Researcher: Where helices give way to loops, a protein surface can mix charges, hydrophobic side chains and exposed backbone, and a binder must make up for the water it strips from each. Our site, on a helix-turn-helix domain-containing protein from Blautia, poses that problem.

The target sequence is: MEYNKTELKKYNYLIGQKIKVIRDLKGFKQDYVSEKLGISSGHYSNIENGHKTCTLYILIKLCQILDTTPNEILSDCVPLDHDEKETFIIEMQRSLKADEKEFLVAFQMILNKYLEDKR

The starting antibody Fv is: VH: QVQLVQSGAEVKKPGSSVKVSCKASGYTFTSYLISWVRQAPGQGLEYLGIINPEVGHPNYNEKFKGRVTITADKSTSTAYMELSSLRSEDTAVYYCARSNFGFRSRGSVADVWGQGTMVTVSS VL: DVVMTQSPLSLPVTLGQPASISCRSSQSLQTIFGSPLLYWFQQRPGQSPRRLIYEVSNRASGVPDRFSGSGSGTDFTLKISRVEAEDVGVYYCMQVHKRVFTFGQGTKLEIK

Computed backbone of the complex, before any changes:
């Protein structure tokens, strides 16, 4: 079975652009972030420009390195109506005060829900 | 106590350079960006540039690019701003301020300012 | 580049009366999920700027609750519900875009 290649390219681009904006805001260069991730600068650059998929592991590490949330990185990929968007924001705001372990568990549950829906 | 303490006032001649220091204490220096802002007498606030001390990478206001150099020394927790080819219109109070743009560091953008350094450029 | 325009530039106010300062940006500052990176500062005579409001509407620590911020898109407002003598000074809005800080011109608040 194959993913919808058009949707995959769209999501890769949207995710990559969010990562780039957040990195720029924090004043980090690509080389610094790729080193912290343990991947090549070329691989990282391809994630930012949408040529490679950001894996779950890399997404989790990026949230830690860039001090951001999966919500912020995935915000343009999730088709939420107004009420769902507000509920999602409230749940993520609560996670601001959770330790990293609780945050990662909550993120994995949300991501798995979306992946199941996309099957 | 979080503090940014700047170097003392300077009087300079046109065409010379000035280097202002900003020493940080009471927090992890490399966790915050340091920005520089100036204020000419009776005028508003004007942004000069910002640096990420963890990587030593500055970003400058385009109006000052070529004349301003911003650096940071992690070993002394001190940021520096150097302005070259000084003119009379560069007479101002120069401020440093810290910022953290992290999601978990909410409320930490430009939250602490230095006391200011008066730089006077006169013949 | 973003331009920030404040009005009024001079604001004489009677003690105990409300004051309102407007800040308009040349581009929308709205984000999808977060508050705009829009800030308000107070500068008392002879002092460094002091942050009053962060991210549109959040009061900084130690700032009295008579100060409030609001707005979205291109239009933002700082309000003082009852002006006190200690509020004399210049008020600046500021936005952050790609690590560039842009200040408004300032609003000088005076007691008349």
């Amino acid at each position: 079975m194959e993913y919808n290649k058009t949707e995959l390219k769209k999501y890769n681009y949207l995710i990559g652009q969010k990562i780039k904006v957040i990195r720029d805001l924090k004043g980090f260069k690509q080389d610094y972030v790729s080193e912290k991730l343990g991947i090549s600068s070329g691989h990282y650059s391809n994630i930012e420009n949408g040529h490679k998929t950001c894996t779950l592991y890399i997404l989790i590490k990026l949230c830690q390195i860039l001090d951001t949330t999966p919500n912020e990185i995935l915000s343009d990929c999730v088709p939420l109506d107004h009420d769902e968007k507000e509920t999602f924001i409230i749940e993520m705001q609560r996670s601001l005060k959770a330790d990293e372990k609780e945050f990662l568990v909550a993120f994995q549950m949300i991501l798995n829900k979306y992946l199941e829906d996309k099957r | 106590q979080v503090q940014l303490v700047q170097s003392g006032a300077e009087v300079k001649k046109p065409g010379s350079s000035v280097k202002v220091s900003c020493k940080a204490s009471g927090y992890t220096f490399t966790s915050y960006l340091i920005s520089w802002v100036r204020q000419a007498p009776g005028q508003g606030l004007e942004y000069l540039g910002i640096i990420n001390p963890e990587v030593g990478h500055p970003n400058y206001n385009e109006k000052f690019k070529g004349r301003v150099t911003i650096t940071a020394d992690k070993s002394t927790s001190t940021a520096y701003m150097e302005l070259s080819s000084l003119r009379s219109e560069d007479t101002a109070v120069y401020y440093c301020a810290r910022s953290n743009f992290g999601f978990r560091s909410r409320g930490s953008v430009a939250d602490v300012w230095g006391q200011g350094t008066m730089v006077t450029v006169s013949s | 580049d973003v331009v920030m325009t404040q009005s009024p530039l001079s604001l004489p106010v009677t003690l105990g009366q409300p004051a309102s300062i407007s800040c308009r940006s040349s581009q929308s500052l709205q984000t999808i999920f977060g508050s705009p990176l829009l800030y308000w500062f107070q500068q008392r005579p002879g002092q460094s700027p002091r942050r009053l409001i962060y991210e549109v509407s959040n009061r900084a620590s130690g700032v009295p609750d008579r100060f409030s911020g609001s707005g979205s898109g291109t239009d933002f407002t700082l309000k003082i519900s009852r002006v006190e003598a200690e509020d004399v000074g210049v008020y600046y809005c500021m936005q952050v875009h790609k690590r560039v800080f842009t200040f408004g011109q300032g609003t000088k608040l005076e007691i008349k």

Modeller: Every effect on binding discussed here, like every structure, is computed rather than measured. H: and L: mark the antibody's heavy and light chains, target residues have no prefix, and numbering runs sequentially along each chain.

Researcher: Call the best design so far the parent. What do H:F103L and H:R106Y in CDR-H3 do, together with L:V96M in CDR-L3?

Modeller: The mutant ranks worse than the starting design. In that parent, H:F103 makes a backbone-to-backbone hydrogen bond with D67 and rests against T69, H:R106 has no steady contact, and L:V96 grazes L25. The mutant cannot be placed reliably, so contacts don't reveal the cause.

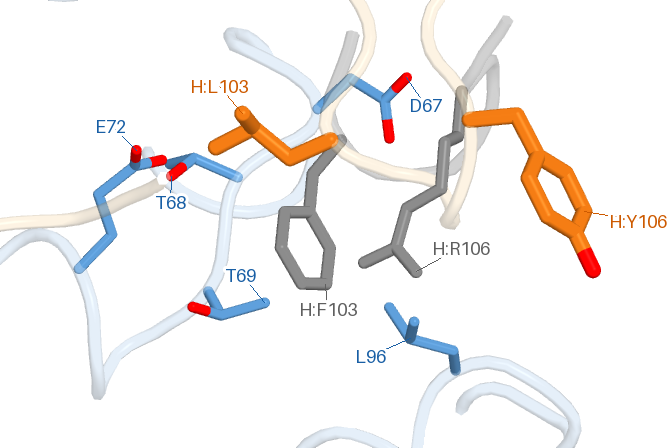
H:F103L and H:R106Y on the parent's pose near D67, T69 and E72, with old side chains gray, new ones orange and target residues blue. Throughout, dashed lines are the polar contacts of just the one model drawn; the text counts only contacts that most of the models share.

Researcher: What about H:L33K in CDR-H1, with H:G102H and H:F103K in CDR-H3?

Modeller: It is predicted to bind more weakly, so the parent stays. H:L33 lies against K26, while H:G102 just reaches K26 and D67. A lysine near K26 could be repelled, and histidine needs more room than glycine, but the new pose is too uncertain to confirm either idea.

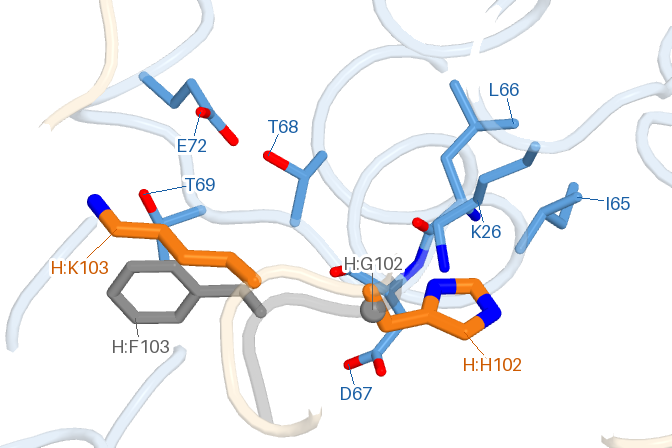
H:F103K and H:G102H overlaid on the parent's pose, with K26, D67 and T69.

Researcher: And H:H57T in CDR-H2 with H:F101Q in CDR-H3?

Modeller: This pair ranks worse and is dropped. The parent sets H:H57 against K29 and H:F101 against L25. Polar glutamine may cover that leucine poorly, though there is no dependable pose, and the mutations cannot be judged separately.

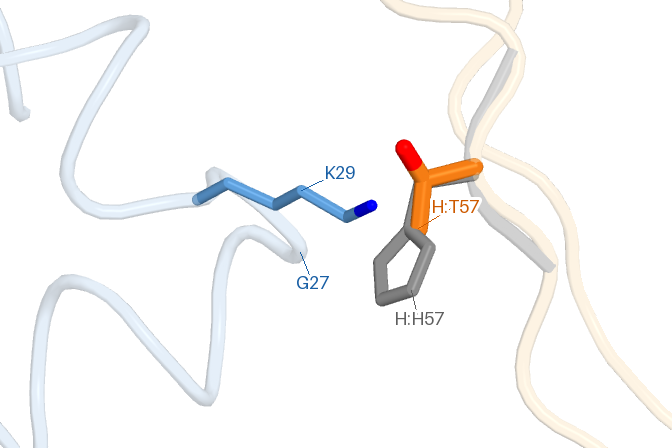
H:H57T overlaid on the parent's pose beside G27 and K29.

Researcher: How does H:H57N fare with H:F103Y?

Modeller: It is predicted to bind more tightly and becomes the parent. H:N57 keeps the K29 contact, meets G27 and hydrogen-bonds to its backbone, which glycine leaves accessible. H:Y103 holds D67 and T69 as phenylalanine does. The added bond is a plausible reason, but neither mutation is tested alone.

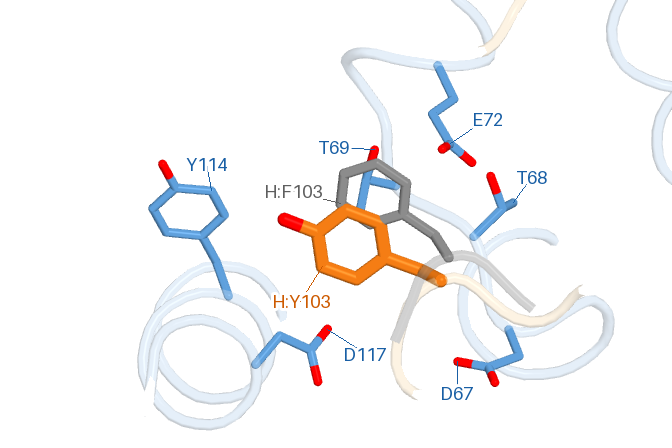
H:F103Y near D67, T68 and T69, with the old binder laid onto the new pose.

Researcher: Suppose we combine H:Y103R with L:I32Y in CDR-L1.

Modeller: The ranking is about the same, and the parent is kept. H:R103 preserves the D67 bond and T69 contact, consistent with a backbone bond needing no particular ring. L:I32 touches K18, V21 and I22, whereas L:Y32 touches V21 and L25. The backbone of L:F33 also gains a hydrogen bond to E72, without net benefit.

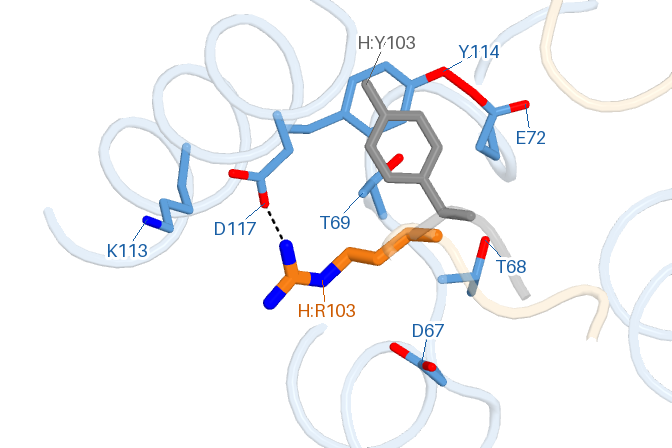
H:Y103R with D67, T68, T69 and E72.

Researcher: What happens with H:Y103N plus L:R99K in CDR-L3?

Modeller: Predicted binding is far weaker, so neither is retained. In the parent, H:Y103 engages D67 and T69, while L:R99 hydrogen-bonds to the D24 backbone and lies along D24, L25 and G27. Lysine keeps the charge but lacks arginine's broad, flat hydrogen-bonding group, and asparagine offers less surface than tyrosine. Either could matter, as the mutant's placement is unresolved.

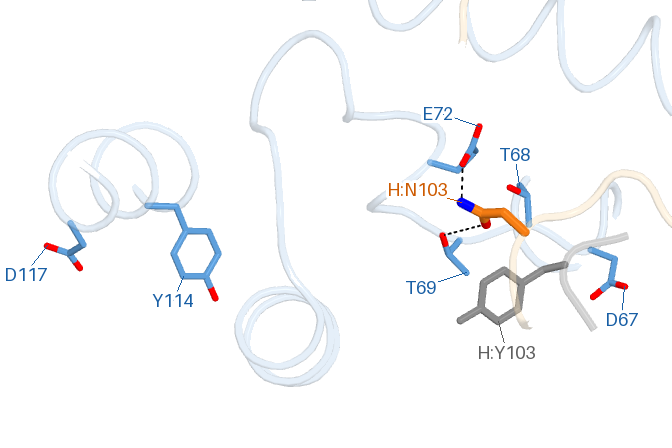
H:Y103N with D67, T68, T69 and E72.

Researcher: What does H:L33Q do alone?

Modeller: It ranks better and is carried forward. Leucine only leans on K26, whereas glutamine hydrogen-bonds to the backbones of L25 and K26. Carbonyls at a helix end often lack partners, so an amide probably suits this spot. The gain comes despite H:E54 losing contact with F28 and L:R99 losing its D24 bond.

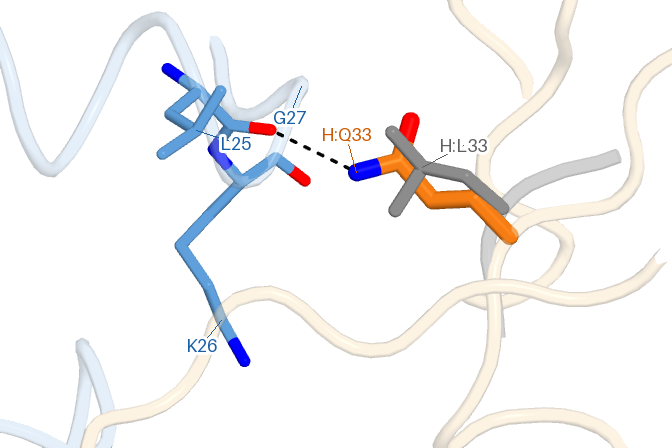
H:L33Q beside L25, K26 and G27.

Researcher: Take H:Q33G with H:N100D in CDR-H3 and L:F33Y in CDR-L1.

Modeller: That mutant ranks far worse and is set aside. Glycine cannot supply the side-chain bonds of H:Q33 to L25 and K26. H:N100 skims K26 and D67, so aspartate might meet repulsion from D67, and tyrosine adds a hydroxyl to a ring that contacts L25 and E72. No trustworthy pose distinguishes these possibilities.

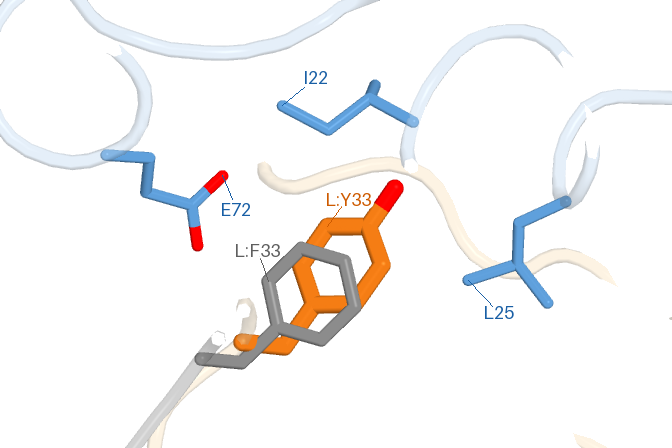
L:F33Y overlaid on the parent's pose near I22, L25 and E72.

Researcher: And H:F101R by itself?

Modeller: Predicted binding is essentially unchanged, so phenylalanine stays. Arginine still covers L25, adding a salt bridge with E72 and a bond from its backbone to K26. H:N100 gains a hydrogen bond to K26, as does the H:R104 backbone to D67, while H:Q33 trades its K26 bond for simple contact. The cost of dehydrating polar groups may cancel the additions.

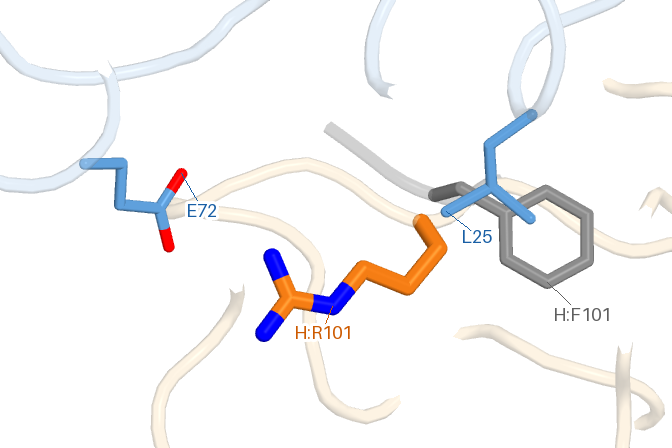
H:F101R near L25 and E72, with the parent laid onto the new pose.

Researcher: How about H:N57L with H:Y103P?

Modeller: The pair is predicted to bind far more weakly and is discarded. H:L57 touches F28 and K29 but loses the G27 bond. H:P103 sits against D67 and T68, giving up the D67 backbone bond and the contacts with T69 and E72. Leucine has no side-chain amide and proline no backbone NH, which probably explains the missing bonds. H:R106 also loses a salt bridge with E72, although L:R99 regains its D24 bond.

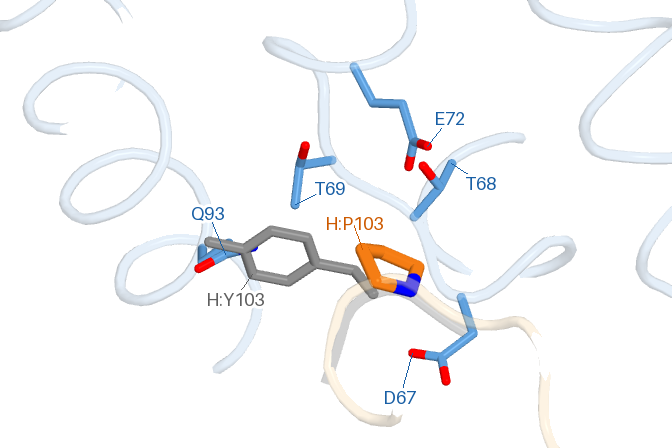
H:Y103P near D67, T68 and T69, with the parent laid onto the new pose.

Researcher: What is the effect of L:R99L?

Modeller: It ranks worse, so arginine remains. Arginine spans D24, L25 and G27, but leucine reaches only L25. H:Q33 loses its K26 bond, and new H:Y103 contacts with I89 and Q93 don't compensate. A long, positive side chain seems better suited beside acidic D24.

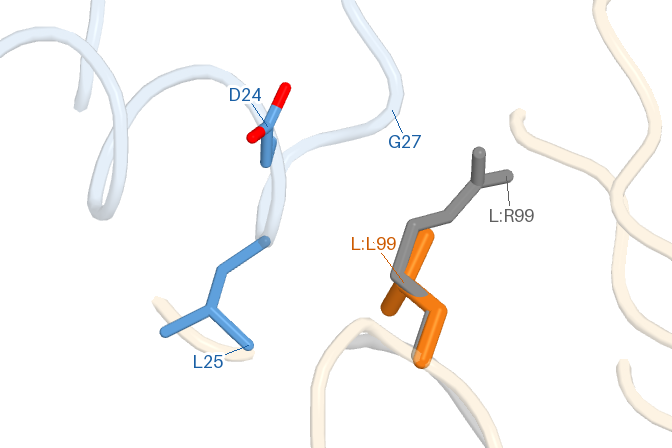
L:R99L near D24, L25 and G27, with the parent laid onto the new pose.

Researcher: Consider H:N52D in CDR-H2, with H:N100D and H:Y103H.

Modeller: Much weaker binding is predicted, and the parent stands. H:N52 hydrogen-bonds to the K26 backbone, H:N100 brushes K26 and D67, and H:Y103 holds the D67 loop. Aspartate cannot donate a side-chain hydrogen bond as asparagine can, which may hurt, but without a credible pose no single mutation takes the blame.

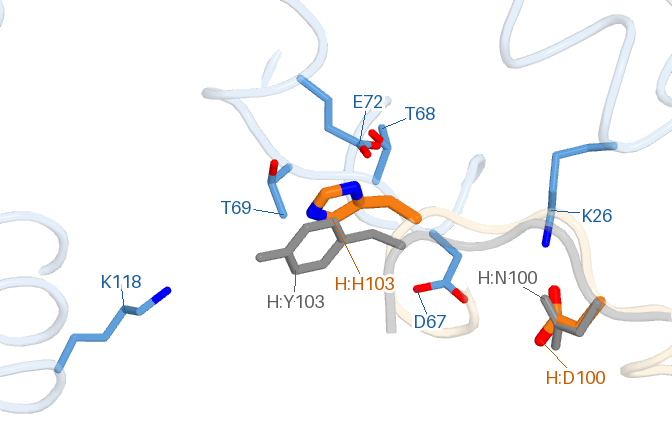
H:Y103H and H:N100D overlaid on the parent's pose, with K26, D67 and T69.

Researcher: What about H:Q33L, L:F33V and L:R99L together?

Modeller: They rank far worse and are not kept. H:L33 exchanges the backbone bonds for plain contact with K26. L:V33 keeps L25 but loses E72, and L:L99 keeps D24 and L25 but loses G27. Nearby, L:I32 leaves I22 and bonds through its backbone to K18. Each leucine is also disfavored in a single-mutation comparison, so the penalties may accumulate.

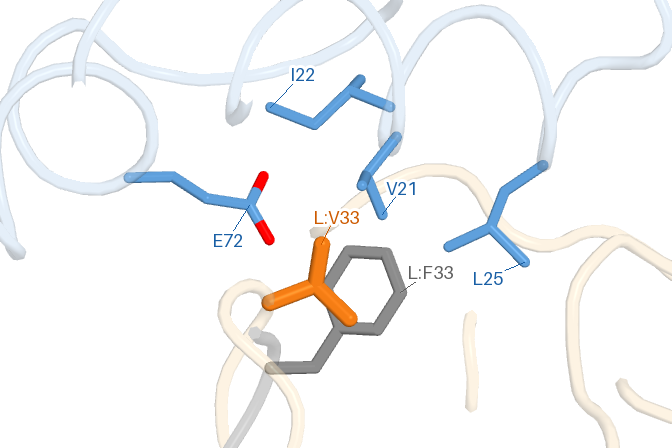
L:F33V with V21, I22, L25 and E72.

Researcher: How does L:L37H in CDR-L1 compare?

Modeller: It is predicted to bind more weakly, so leucine stays. L:L37 nestles against L25, which histidine hardly reaches. L:I32 also loses I22, while H:N57 gains contact with G27. A polar ring is probably a poorer partner for hydrophobic L25.

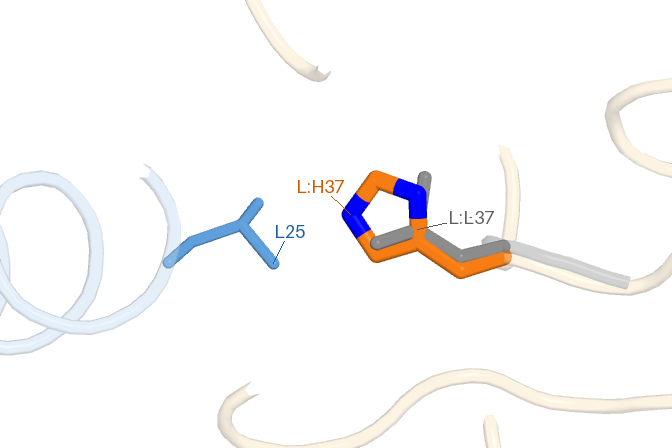
L:L37H beside L25, with the parent laid onto the new pose.

Researcher: And exchanging the amides, H:Q33N with H:N52Q?

Modeller: The exchange ranks worse, leaving the parent in place. The shorter H:N33 bonds to the backbone of K26 but no longer that of L25. The longer H:Q52 rests on G27 and F28 instead of bonding to K26, and H:E54 loses its hydrogen bond to Y32. Reach appears to matter even when the chemical group is unchanged.

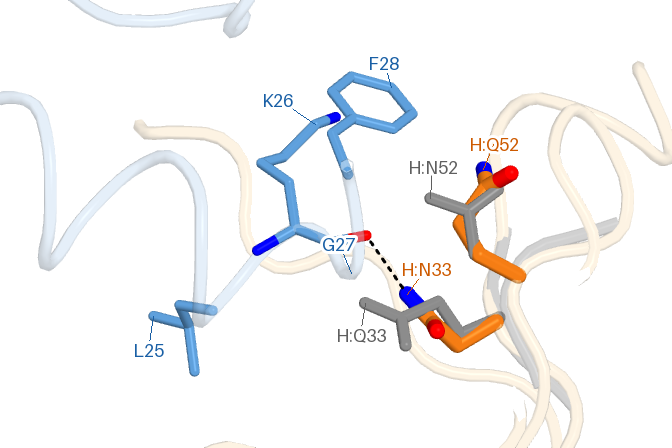
H:N52Q and H:Q33N near L25, K26, G27 and F28, with the parent laid onto the new pose.

Researcher: What comes of H:S31D in CDR-H1, with L:I32L and L:L38F in CDR-L1?

Modeller: This mutant is predicted to bind far more tightly and becomes the parent. L:I32 contacts K18, V21 and I22, whereas L:L32 meets L25 and E72. L:F33 shifts from L25 to T68, and H:R104 settles against D67, bonding to it through its own backbone. The H:R106 salt bridge with E72 disappears. Neither H:31 nor L:38 steadily touches the target, before or after. They might act through charge or loop shape, but contacts cannot apportion the gain.

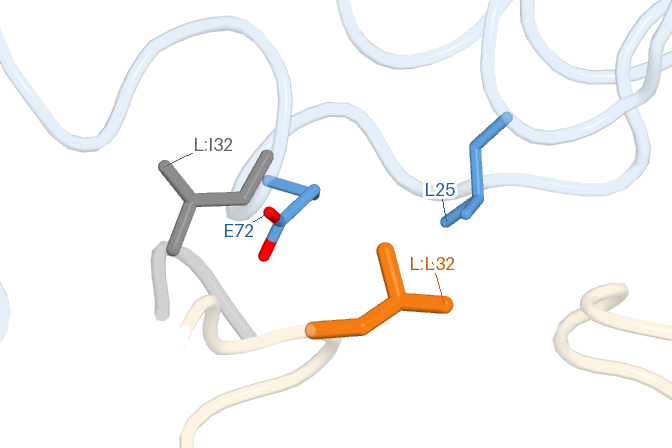
L:I32L near L25 and E72, with the old binder laid onto the new pose.

Researcher: Which design ranks best overall?

Modeller: That one, which ranks far better than the start and has a confidently predicted interface. It carries H:S31D, H:L33Q, H:H57N, H:F103Y, L:I32L and L:L38F.

Its sequence is: VH: QVQLVQSGAEVKKPGSSVKVSCKASGYTFTDYQISWVRQAPGQGLEYLGIINPEVGNPNYNEKFKGRVTITADKSTSTAYMELSSLRSEDTAVYYCARSNFGYRSRGSVADVWGQGTMVTVSS VL: DVVMTQSPLSLPVTLGQPASISCRSSQSLQTLFGSPLFYWFQQRPGQSPRRLIYEVSNRASGVPDRFSGSGSGTDFTLKISRVEAEDVGVYYCMQVHKRVFTFGQGTKLEIK

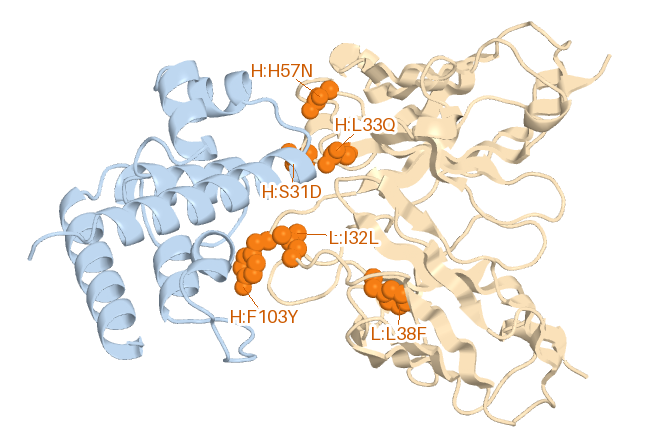
The final complex, with the target pale blue, the binder pale orange and side chains that differ from the start as orange spheres.

Researcher: So what does this target want from a binder?

Modeller: The predictions favor amides of matching length along the backbone from L25 to G27: H:Q33, H:N52 and H:N57, with the clearest evidence for H:Q33. Beside them, L:R99 bonds to the D24 backbone, while H:E54 and H:V55 meet Y32, though those two are never varied.

They also favor nonpolar cover for L25, from L:L37, L:L32 and H:F101, where arginine serves about equally. At the D67 loop, H:Y103 and H:R104 bond through their backbones, and the ring of L:F33 meets T68 and E72. Position H:103 appears to accommodate phenylalanine, tyrosine or arginine. H:S31D, L:I32L and L:L38F are supported only as a set.

Single mutations argue against leucine at H:33 or L:99 and histidine at L:37. Combined mutants suggest, less directly, avoiding proline at H:103, aspartate at H:52 or H:100, and changes that remove or resize the amides facing the target's backbone.